# Shaping a nanobody against a Roadblock/LC7 protein

The target, a Roadblock/LC7 domain-containing protein from Aliiruegeria: MSIVEQLNRLYREIPGCLAVVFGDMQTKTVFRSFAKDNLCQEDHDRLLEMAALWLTPPAENSSDHPAGLNLPMQVSLQGRRSIRVFARLLPEASDVLCILAVAEAPLADLHRSIRAMVMADD

The starting nanobody: EVQLVESGGGLVQAGGSLRLSCAASGRRLIVAQMGWFRQAPGKERTFVARIFMSDGGTYYADSVKGRFTISRDNAKNTVYLQMNSLKPEDTAIYYCAALVLITRLIAHLYWGQGTQVTVSS

Predicted structure:
């Protein structure tokens, strides 16, 4: 199953899903997105910036982030109107999956769906 | 059942100092990172500073570098923000954020209620 097909599956099957965006946190480049409402460039940039803030250390001032080991693969942010989940598909990759859903979406289901996608990677 | 309690906000004259604190509490709480964000009236919440709880590594927004210092007390799951040389443009609601480990690979970001900082000219 291609990455595009997997992303579309997430978008359709996650209850309350508003958007699925796959892109590069470092360059802020969107590779693919699925959304109920159109997302403008600023919306995409904001999602990728937020993902980078919590999923990656900046390398510039860190002489050695020896542990890198304390970096999570997934981060969720609960807001009043929505929930955002950011997931790295591979360790140390700059590629990130971003999911935007209604605030009522079951967070455990979002985490499970993302993990199933990552673990199913051939 | 994670709670974040900020304190230390207030009114201060330009050039003055304030120290904010934020304590994270919860059952079997493992906090990976803590940080501060701020929101000026009519603007989006923006990053100020964060610290890794494991090794104390710090990161600052360019606008506060050299003026603000973030520090931690791991025994209390508490983070502090020492704000020196305050400017009117630092006026905002300051929110504590804590990245809490759910598993070794999955974390959740919790927010505090915010504390007001007002810098008068």
């Amino acid at each position: 199953m291609s990455i595009v097909e997997q992303l579309n599956r997430l978008y359709r099957e996650i209850p309350g899903c508003l958007a699925v965006v796959f892109g590069d946190m470092q360059t802020k480049t969107v590779f693919r997105s699925f959304a109920k409402d159109n997302l403008c460039q600023e919306d995409h940039d904001r999602l990728l910036e937020m993902a980078a803030l919590w999923l990656t250390p900046p390398a510039e001032n860190s002489s050695d982030h020896p542990a890198g080991l304390n970096l999570p693969m997934q981060v969720s942010l609960q807001g009043r109107r929505s929930i955002r989940v950011f997931a790295r598909l591979l360790p140390e990759a700059s590629d990130v999956l971003c999911i935007l859903a209604v605030a009522e979406a079951p967070l455990a289901d979002l985490h499970r769906s993302i993990r199933a996608m990552v673990m199913a990677d051939d | 059942e994670v709670q974040l309690v900020e304190s230390g906000g207030g009114l201060v004259q330009a050039g003055g100092s304030l120290r904010l604190s934020c304590a994270a509490s919860g059952r079997r709480l493992i906090v990976a990172q803590m940080g501060w964000f701020r929101q000026a009236p009519g603007k989006e919440r923006t990053f100020v500073a964060r610290i890794f709880m494991s090794d104390g590594g710090t990161y600052y927004a360019d606008s506060v570098k050299g003026r603000f210092t973030i520090s931690r007390d791991n025994a209390k799951n508490t983070v502090y923000l020492q704000m020196n040389s305050l400017k009117p443009e630092d006026t905002a609601i300051y929110y504590c954020a804590a990245l809490v480990l759910i598993t070794r690979l999955i974390a959740h970001l919790y927010w505090g209620q915010g504390t007001q900082v007002t810098v008068s000219s």

The site combines a target helix bearing L53 and W54, loops containing P58 and P72, a strand from Q74 to Q78, and helical residues L107, H111 and R115. The nanobody initially surrounds target L53 and W54 with framework and CDR side chains, while CDR3 pairs its backbone with the strand.

All structures and binding outcomes here are computer predictions, not measurements. Numbering runs sequentially along each chain, and residues belong to the nanobody unless marked as the target's. Each variant is built on the baseline, the best design so far, and compared with it.

## CDR2 and the CDR3 strand

What follows from R to E at position 50 and Y to S at position 59? The variant is predicted to bind worse, and the baseline stays. In CDR2, R50 hydrogen-bonds to the backbone of target L53 and T56, and Y59 rests against target P58. The variant cannot be placed reliably. Glutamate may suit backbone carbonyls poorly, and serine offers little packing surface, but either change could be responsible.

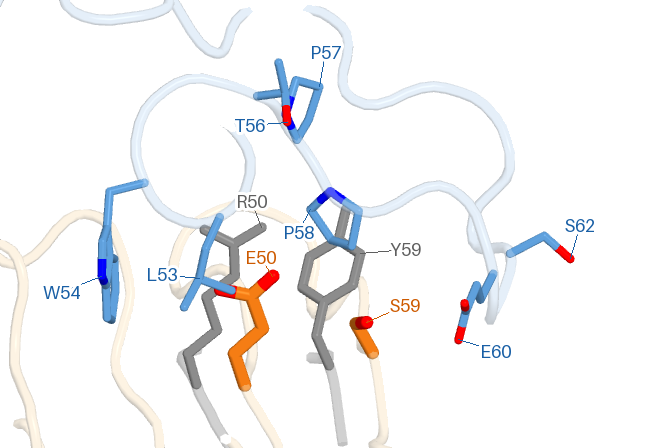
R to E at position 50 and Y to S at position 59 near target L53, T56 and P58, with old side chains gray, new ones orange and target residues blue. Dashes in these pictures mark polar contacts in a single prediction; the description keeps to bonds found in a majority of the models.

How does the design fare with A to L at position 32, L to G at position 105 and H to R at position 108? The modelled interaction gets stronger, and all three enter the baseline. In CDR1, L32 reaches target P72, where alanine has no stable contact. In CDR3, G105 gives up packing on target M73 but keeps the backbone bonds to target M73 and Q74. R108 trades histidine's bonds and packing along target S76 to Q78 for contact with target L107. Elsewhere, R104 gains a backbone bond to target R115, and S54 loses its bond to target N70. The new nonpolar contact may help, though no change is isolated.

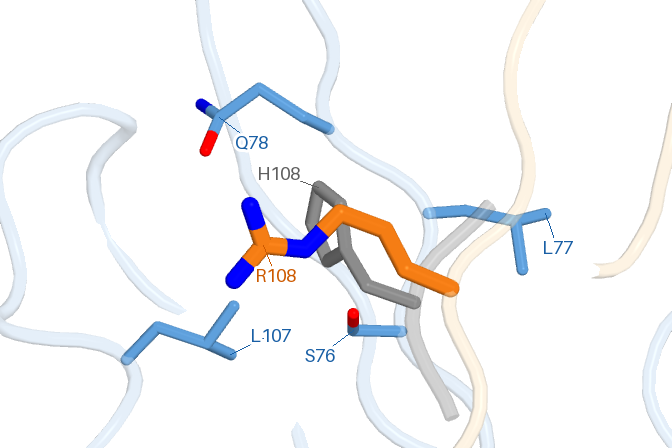
H to R at position 108, beside target S76, L77, Q78 and L107.

What does F to H at position 52 do? It scores above the baseline and is kept. Both rings lie against target P58. Y59 gains contact with target L53, while R104 loses its bond to target R115 and I106 leaves target Q74. A smaller, more polar ring may suit this loop, but the contacts offer no clear explanation.

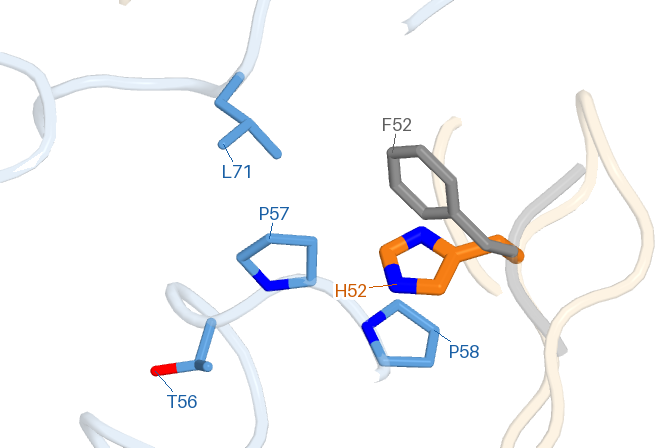
F to H at position 52, beside target T56, P57, P58 and L71.

## Along the target strand and around its tryptophan

What comes of L to I at position 99, I to Q at position 106 and R to Y at position 108? Predicted binding is far worse, and none is kept. In the baseline, L99 packs against target W54 and V75, I106 against target H111, and R108 against target L107. Altering shape, polarity and charge together may disturb the fit of CDR3, but there is no dependable pose to show how.

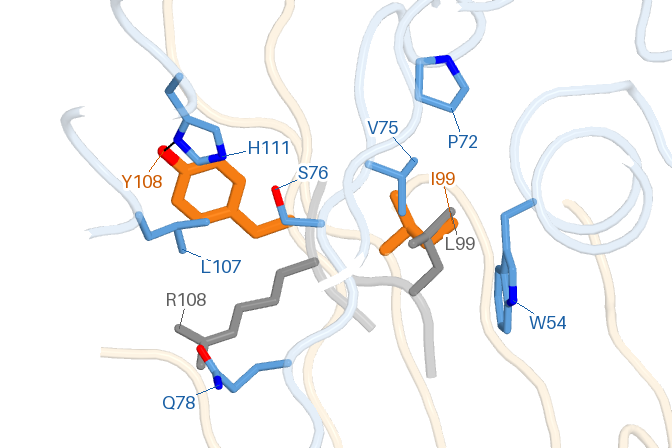
L to I at position 99 and R to Y at position 108, with target W54, V75 and L107.

How about Q to L at position 33 with I to H at position 106? The pair scores far below the baseline and is dropped. Q33 packs against target W54 and hydrogen-bonds to its backbone, a bond leucine's side chain cannot make. Histidine may also fit less well than isoleucine against target H111. The variant's placement is uncertain, so both ideas remain guesses.

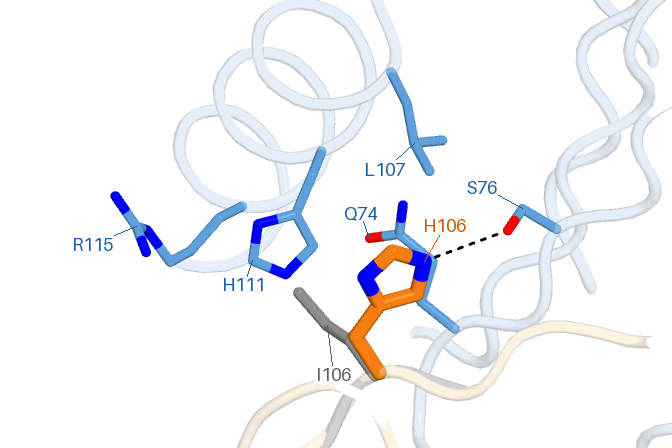
I to H at position 106, near target Q74, H111 and R115.

What is the effect of S to T at position 54, L to M at position 99 and R to Q at position 108? The modelled interaction gets much weaker, so the baseline stands. Neither residue at position 54 makes a lasting contact. M99 keeps target W54 and V75 and adds target P72, while Q108 only grazes target S76, Q78 and L107. Y59 loses target L53, although R50, I106 and L109 gain contacts. Losing arginine's charge or leucine's shape may outweigh those gains.

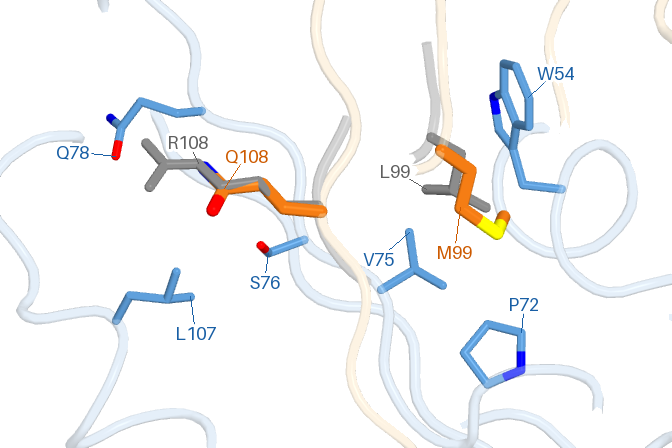
L to M at position 99 and R to Q at position 108, with target W54, P72, V75 and L107.

What happens with G to P at position 105 and A to M at position 107? The variant is predicted to bind far worse and is set aside. G105 and A107 bond to the backbone of target M73, Q74 and S76, and A107 also touches target P72. No trustworthy pose emerges afterward. Proline lacks a backbone NH and methionine needs more room, so either could disrupt the pairing.

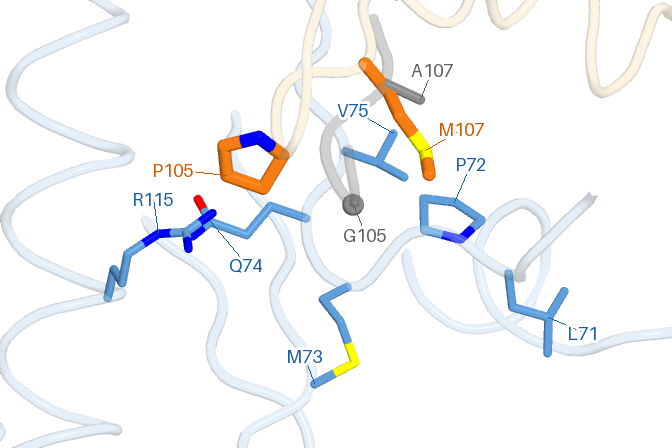
G to P at position 105 and A to M at position 107, laid onto the baseline pose beside target P72, M73 and Q74.

And A to L at position 107 alone? It scores far below the baseline, so alanine stays. Alanine's methyl group meets target P72 while its backbone pairs with target Q74 and S76, whereas the leucine variant has no reliable placement. The likely reason is a lack of room, which would also fit the methionine result.

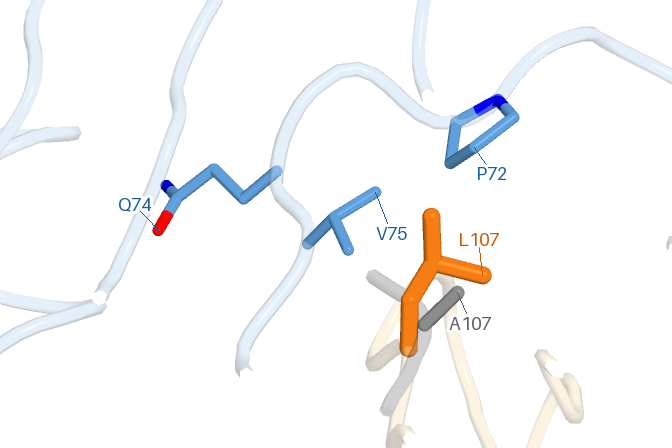
A to L at position 107, laid onto the baseline pose beside target P72, Q74 and V75.

Where do S to G at position 54, G to N at position 105 and I to V at position 106 lead? The modelled interaction becomes much weaker, and all are discarded. G54 brushes target S62 and H65. N105 preserves the backbone bonds and adds packing on target M73, while V106 contacts target Q74 in place of target H111. L32 and H52 pick up target N70 and P57, respectively. Losing the helix contact may matter, as may a looser CDR2.

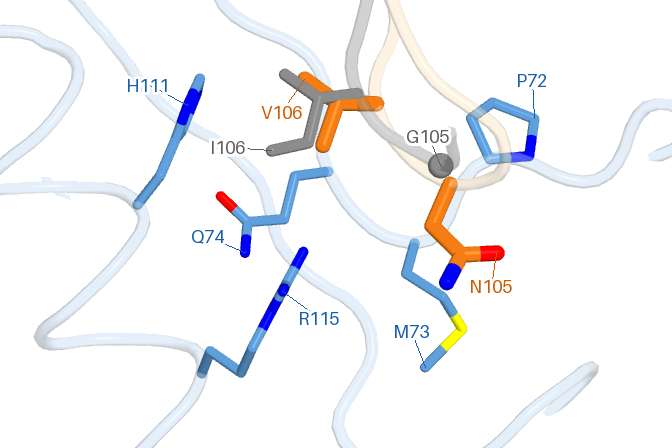
G to N at position 105 and I to V at position 106, with target M73, Q74 and H111.

## The target helices and neighboring loops

What results from R to L at position 50, H to Q at position 52 and D to M at position 55? The variant scores far below the baseline and is not kept. Position 50 shifts its packing from target L53 to target W54, and Q33 loses its hold on that tryptophan. Q52 barely reaches target P58, and M55, like aspartate, only skims the loop near target S62. Disturbed packing on the helix and loop may outweigh new contacts from Y59 and I106.

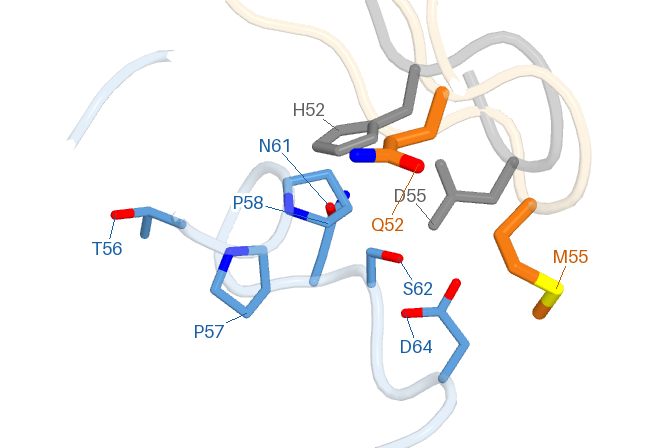
H to Q at position 52 and D to M at position 55, near target P58, S62 and D64.

How do Q to M at position 33 and G to S at position 57 compare with the baseline? The variant is predicted to bind better and replaces it. M33 gives up the backbone bond to target W54 but still packs against it. S57 lightly touches target P58 and A59, where glycine has no steady contact. Framework E44 loses a salt bridge to target R46. Methionine's flexible, nonpolar chain may suit the tryptophan ring, though serine could contribute.

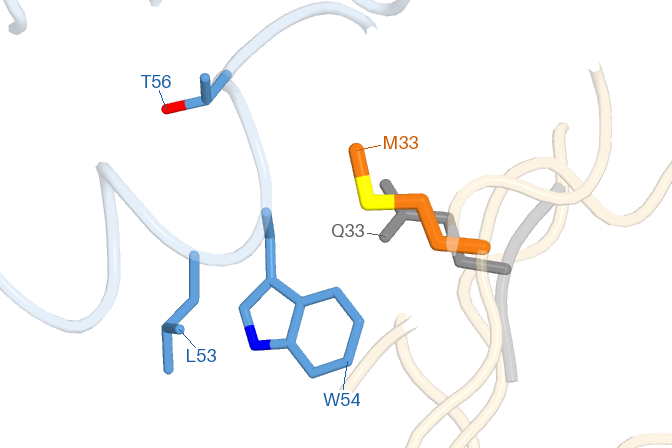
Q to M at position 33, beside target L53, W54 and T56.

What does I to Q at position 106 do on its own? The modelled interaction gets weaker, and isoleucine remains. Both residues contact target H111, and the variant even restores the E44 salt bridge and adds contacts from D55 and L101. The contacts alone do not explain the decline. A long, branched, nonpolar side chain may better support the strand and cover the histidine ring.

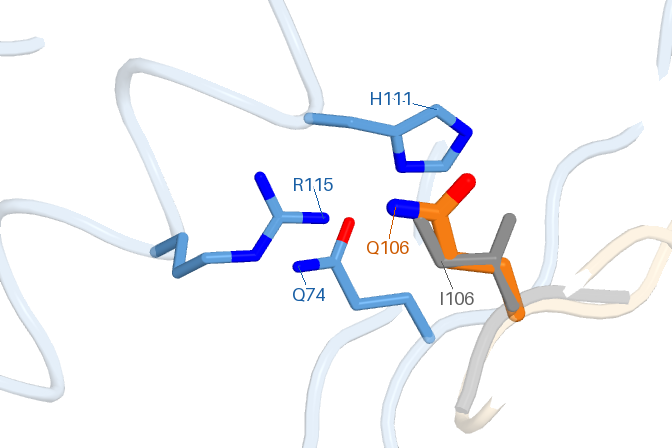
I to Q at position 106, near target Q74, H111 and R115.

What about L to T at position 32 with R to A at position 50? This pair is predicted to bind far worse and is dropped. T32 loses target P72 and merely grazes target N70. A50 barely reaches target L53 and loses the bond to its backbone. Y59 gains target T56, apparently too little to offset the shortened side chains.

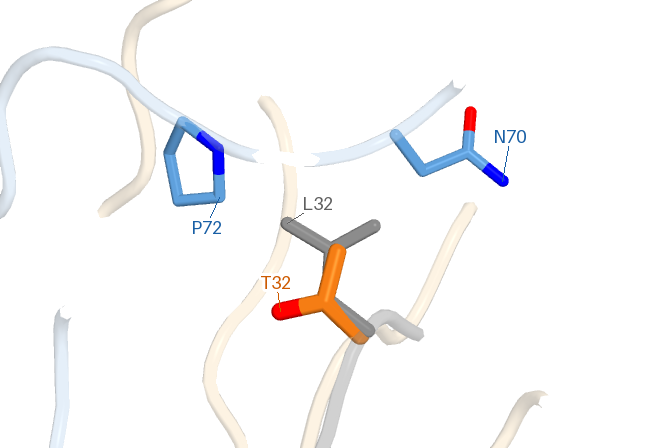
L to T at position 32, beside target N70 and P72.

How does R to K at position 108 fare? It scores about level with the baseline, which keeps arginine. Here arginine only brushes target S76 and L107, and lysine does the same with target S76 and Q78. This lightly engaged position seems to accept either long, positive side chain.

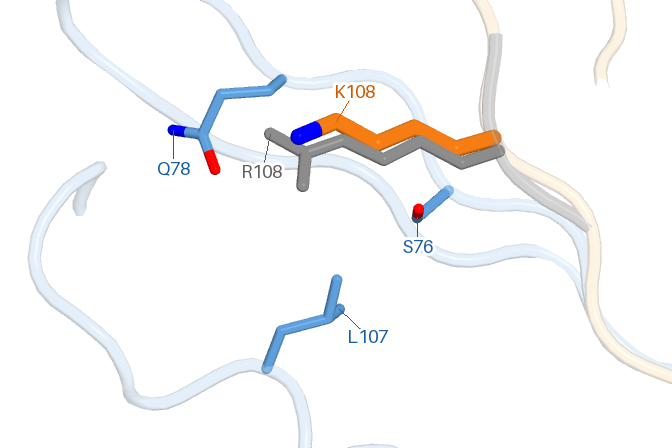
R to K at position 108, near target S76, Q78 and L107.

What follows from R to Y at position 50, S to A at position 54 and D to L at position 55? Predicted binding gets much weaker, and the baseline holds. There, R50 bonds to the backbone of target L53, S54 meets target H65, and D55 meets target P58. The variant's pose is unreliable. Arginine's loss is a plausible cause, since every variant replacing R50 scores below its baseline, though always alongside other changes.

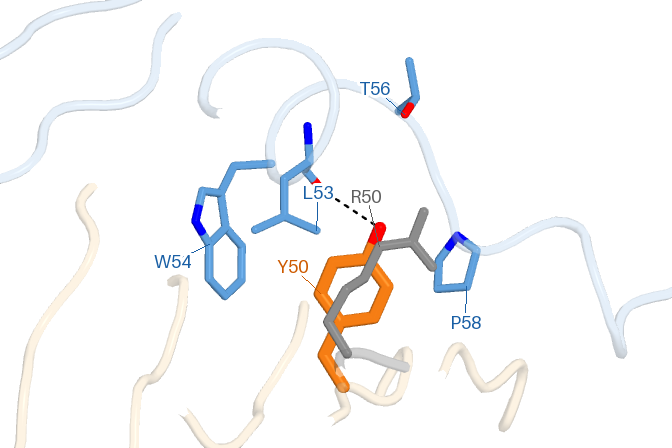
R to Y at position 50, with target L53, W54, T56 and P58.

What comes of D to V at position 55, L to R at position 101 and R to P at position 104? The variant scores above the baseline, and all three carry forward. V55 keeps target P58 and adds target P66. Position 101 still only grazes target N70, and position 104 has no stable contact either way. E44 regains its salt bridge, and R50 adds packing on target W54. Valine plausibly suits the nonpolar proline rings, while P104 might stiffen CDR3.

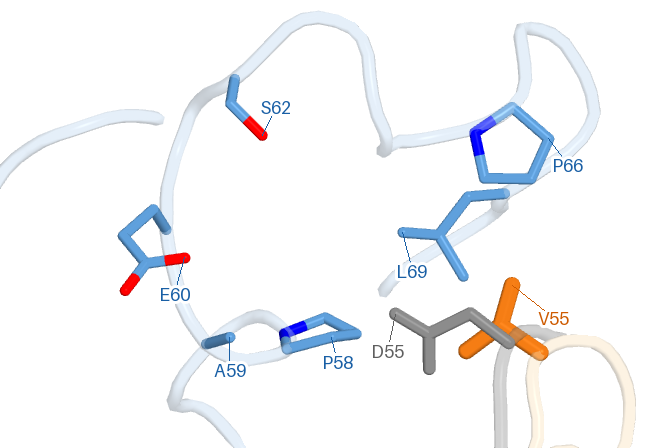
D to V at position 55, near target P58, P66 and L69.

What happens with S to N at position 57 and L to T at position 109? The variant is predicted to bind worse, so neither is kept. S57 rests on target P58, whereas N57 only skims target N61 and D64. T109 retains leucine's contacts with target W54 and L77 and its backbone bond to target S76, but offers less nonpolar surface. R50 loses target W54, V55 trades target P58 for target L69, and H52 gains target T56. Thinner packing around target W54 and P58 may explain the result.

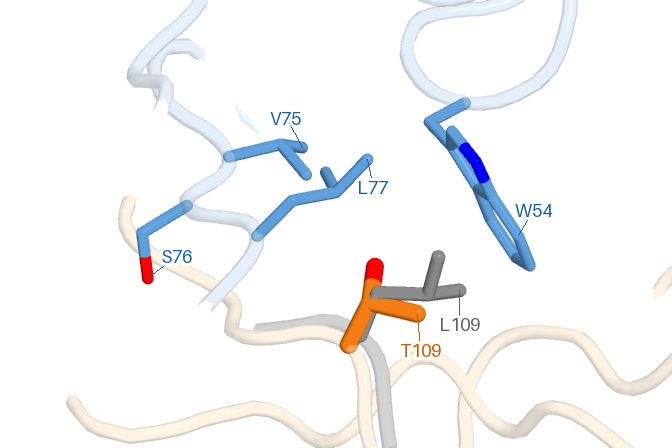
L to T at position 109, beside target W54, S76 and L77.

## The whole interface

The best design, predicted to bind far better than the start, carries L32, M33, H52, V55, S57, R101, P104, G105 and R108: EVQLVESGGGLVQAGGSLRLSCAASGRRLIVLMMGWFRQAPGKERTFVARIHMSVGSTYYADSVKGRFTISRDNAKNTVYLQMNSLKPEDTAIYYCAALVRITPGIARLYWGQGTQVTVSS

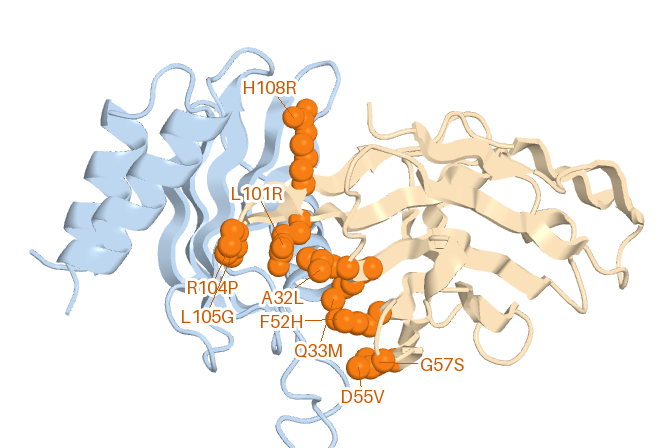
The final complex, with the target pale blue, the nanobody pale orange and side chains that differ from the start as orange spheres.

The predictions favor a nonpolar enclosure for target L53 and W54, supplied here by M33, F37, F47, Y59, A97, L99 and L109, with R50 bonding to the helix backbone. Along the target loops, they favor L32 against target P72 and the modest-sized H52, V55 and S57 around target P58. Of those loop contacts, only the H52 change is tested alone.

At the target strand, the favored design pairs its backbone through positions 105, 107 and 109, with a small alanine at 107 and isoleucine at 106 against target H111. Arginine and lysine serve about equally at 108. The clearest things to avoid are bulk at 107 and polar glutamine at 106. Combined changes also argue, less directly, against replacing R50 or L99, putting threonine at 32 or 109, or placing proline at 105.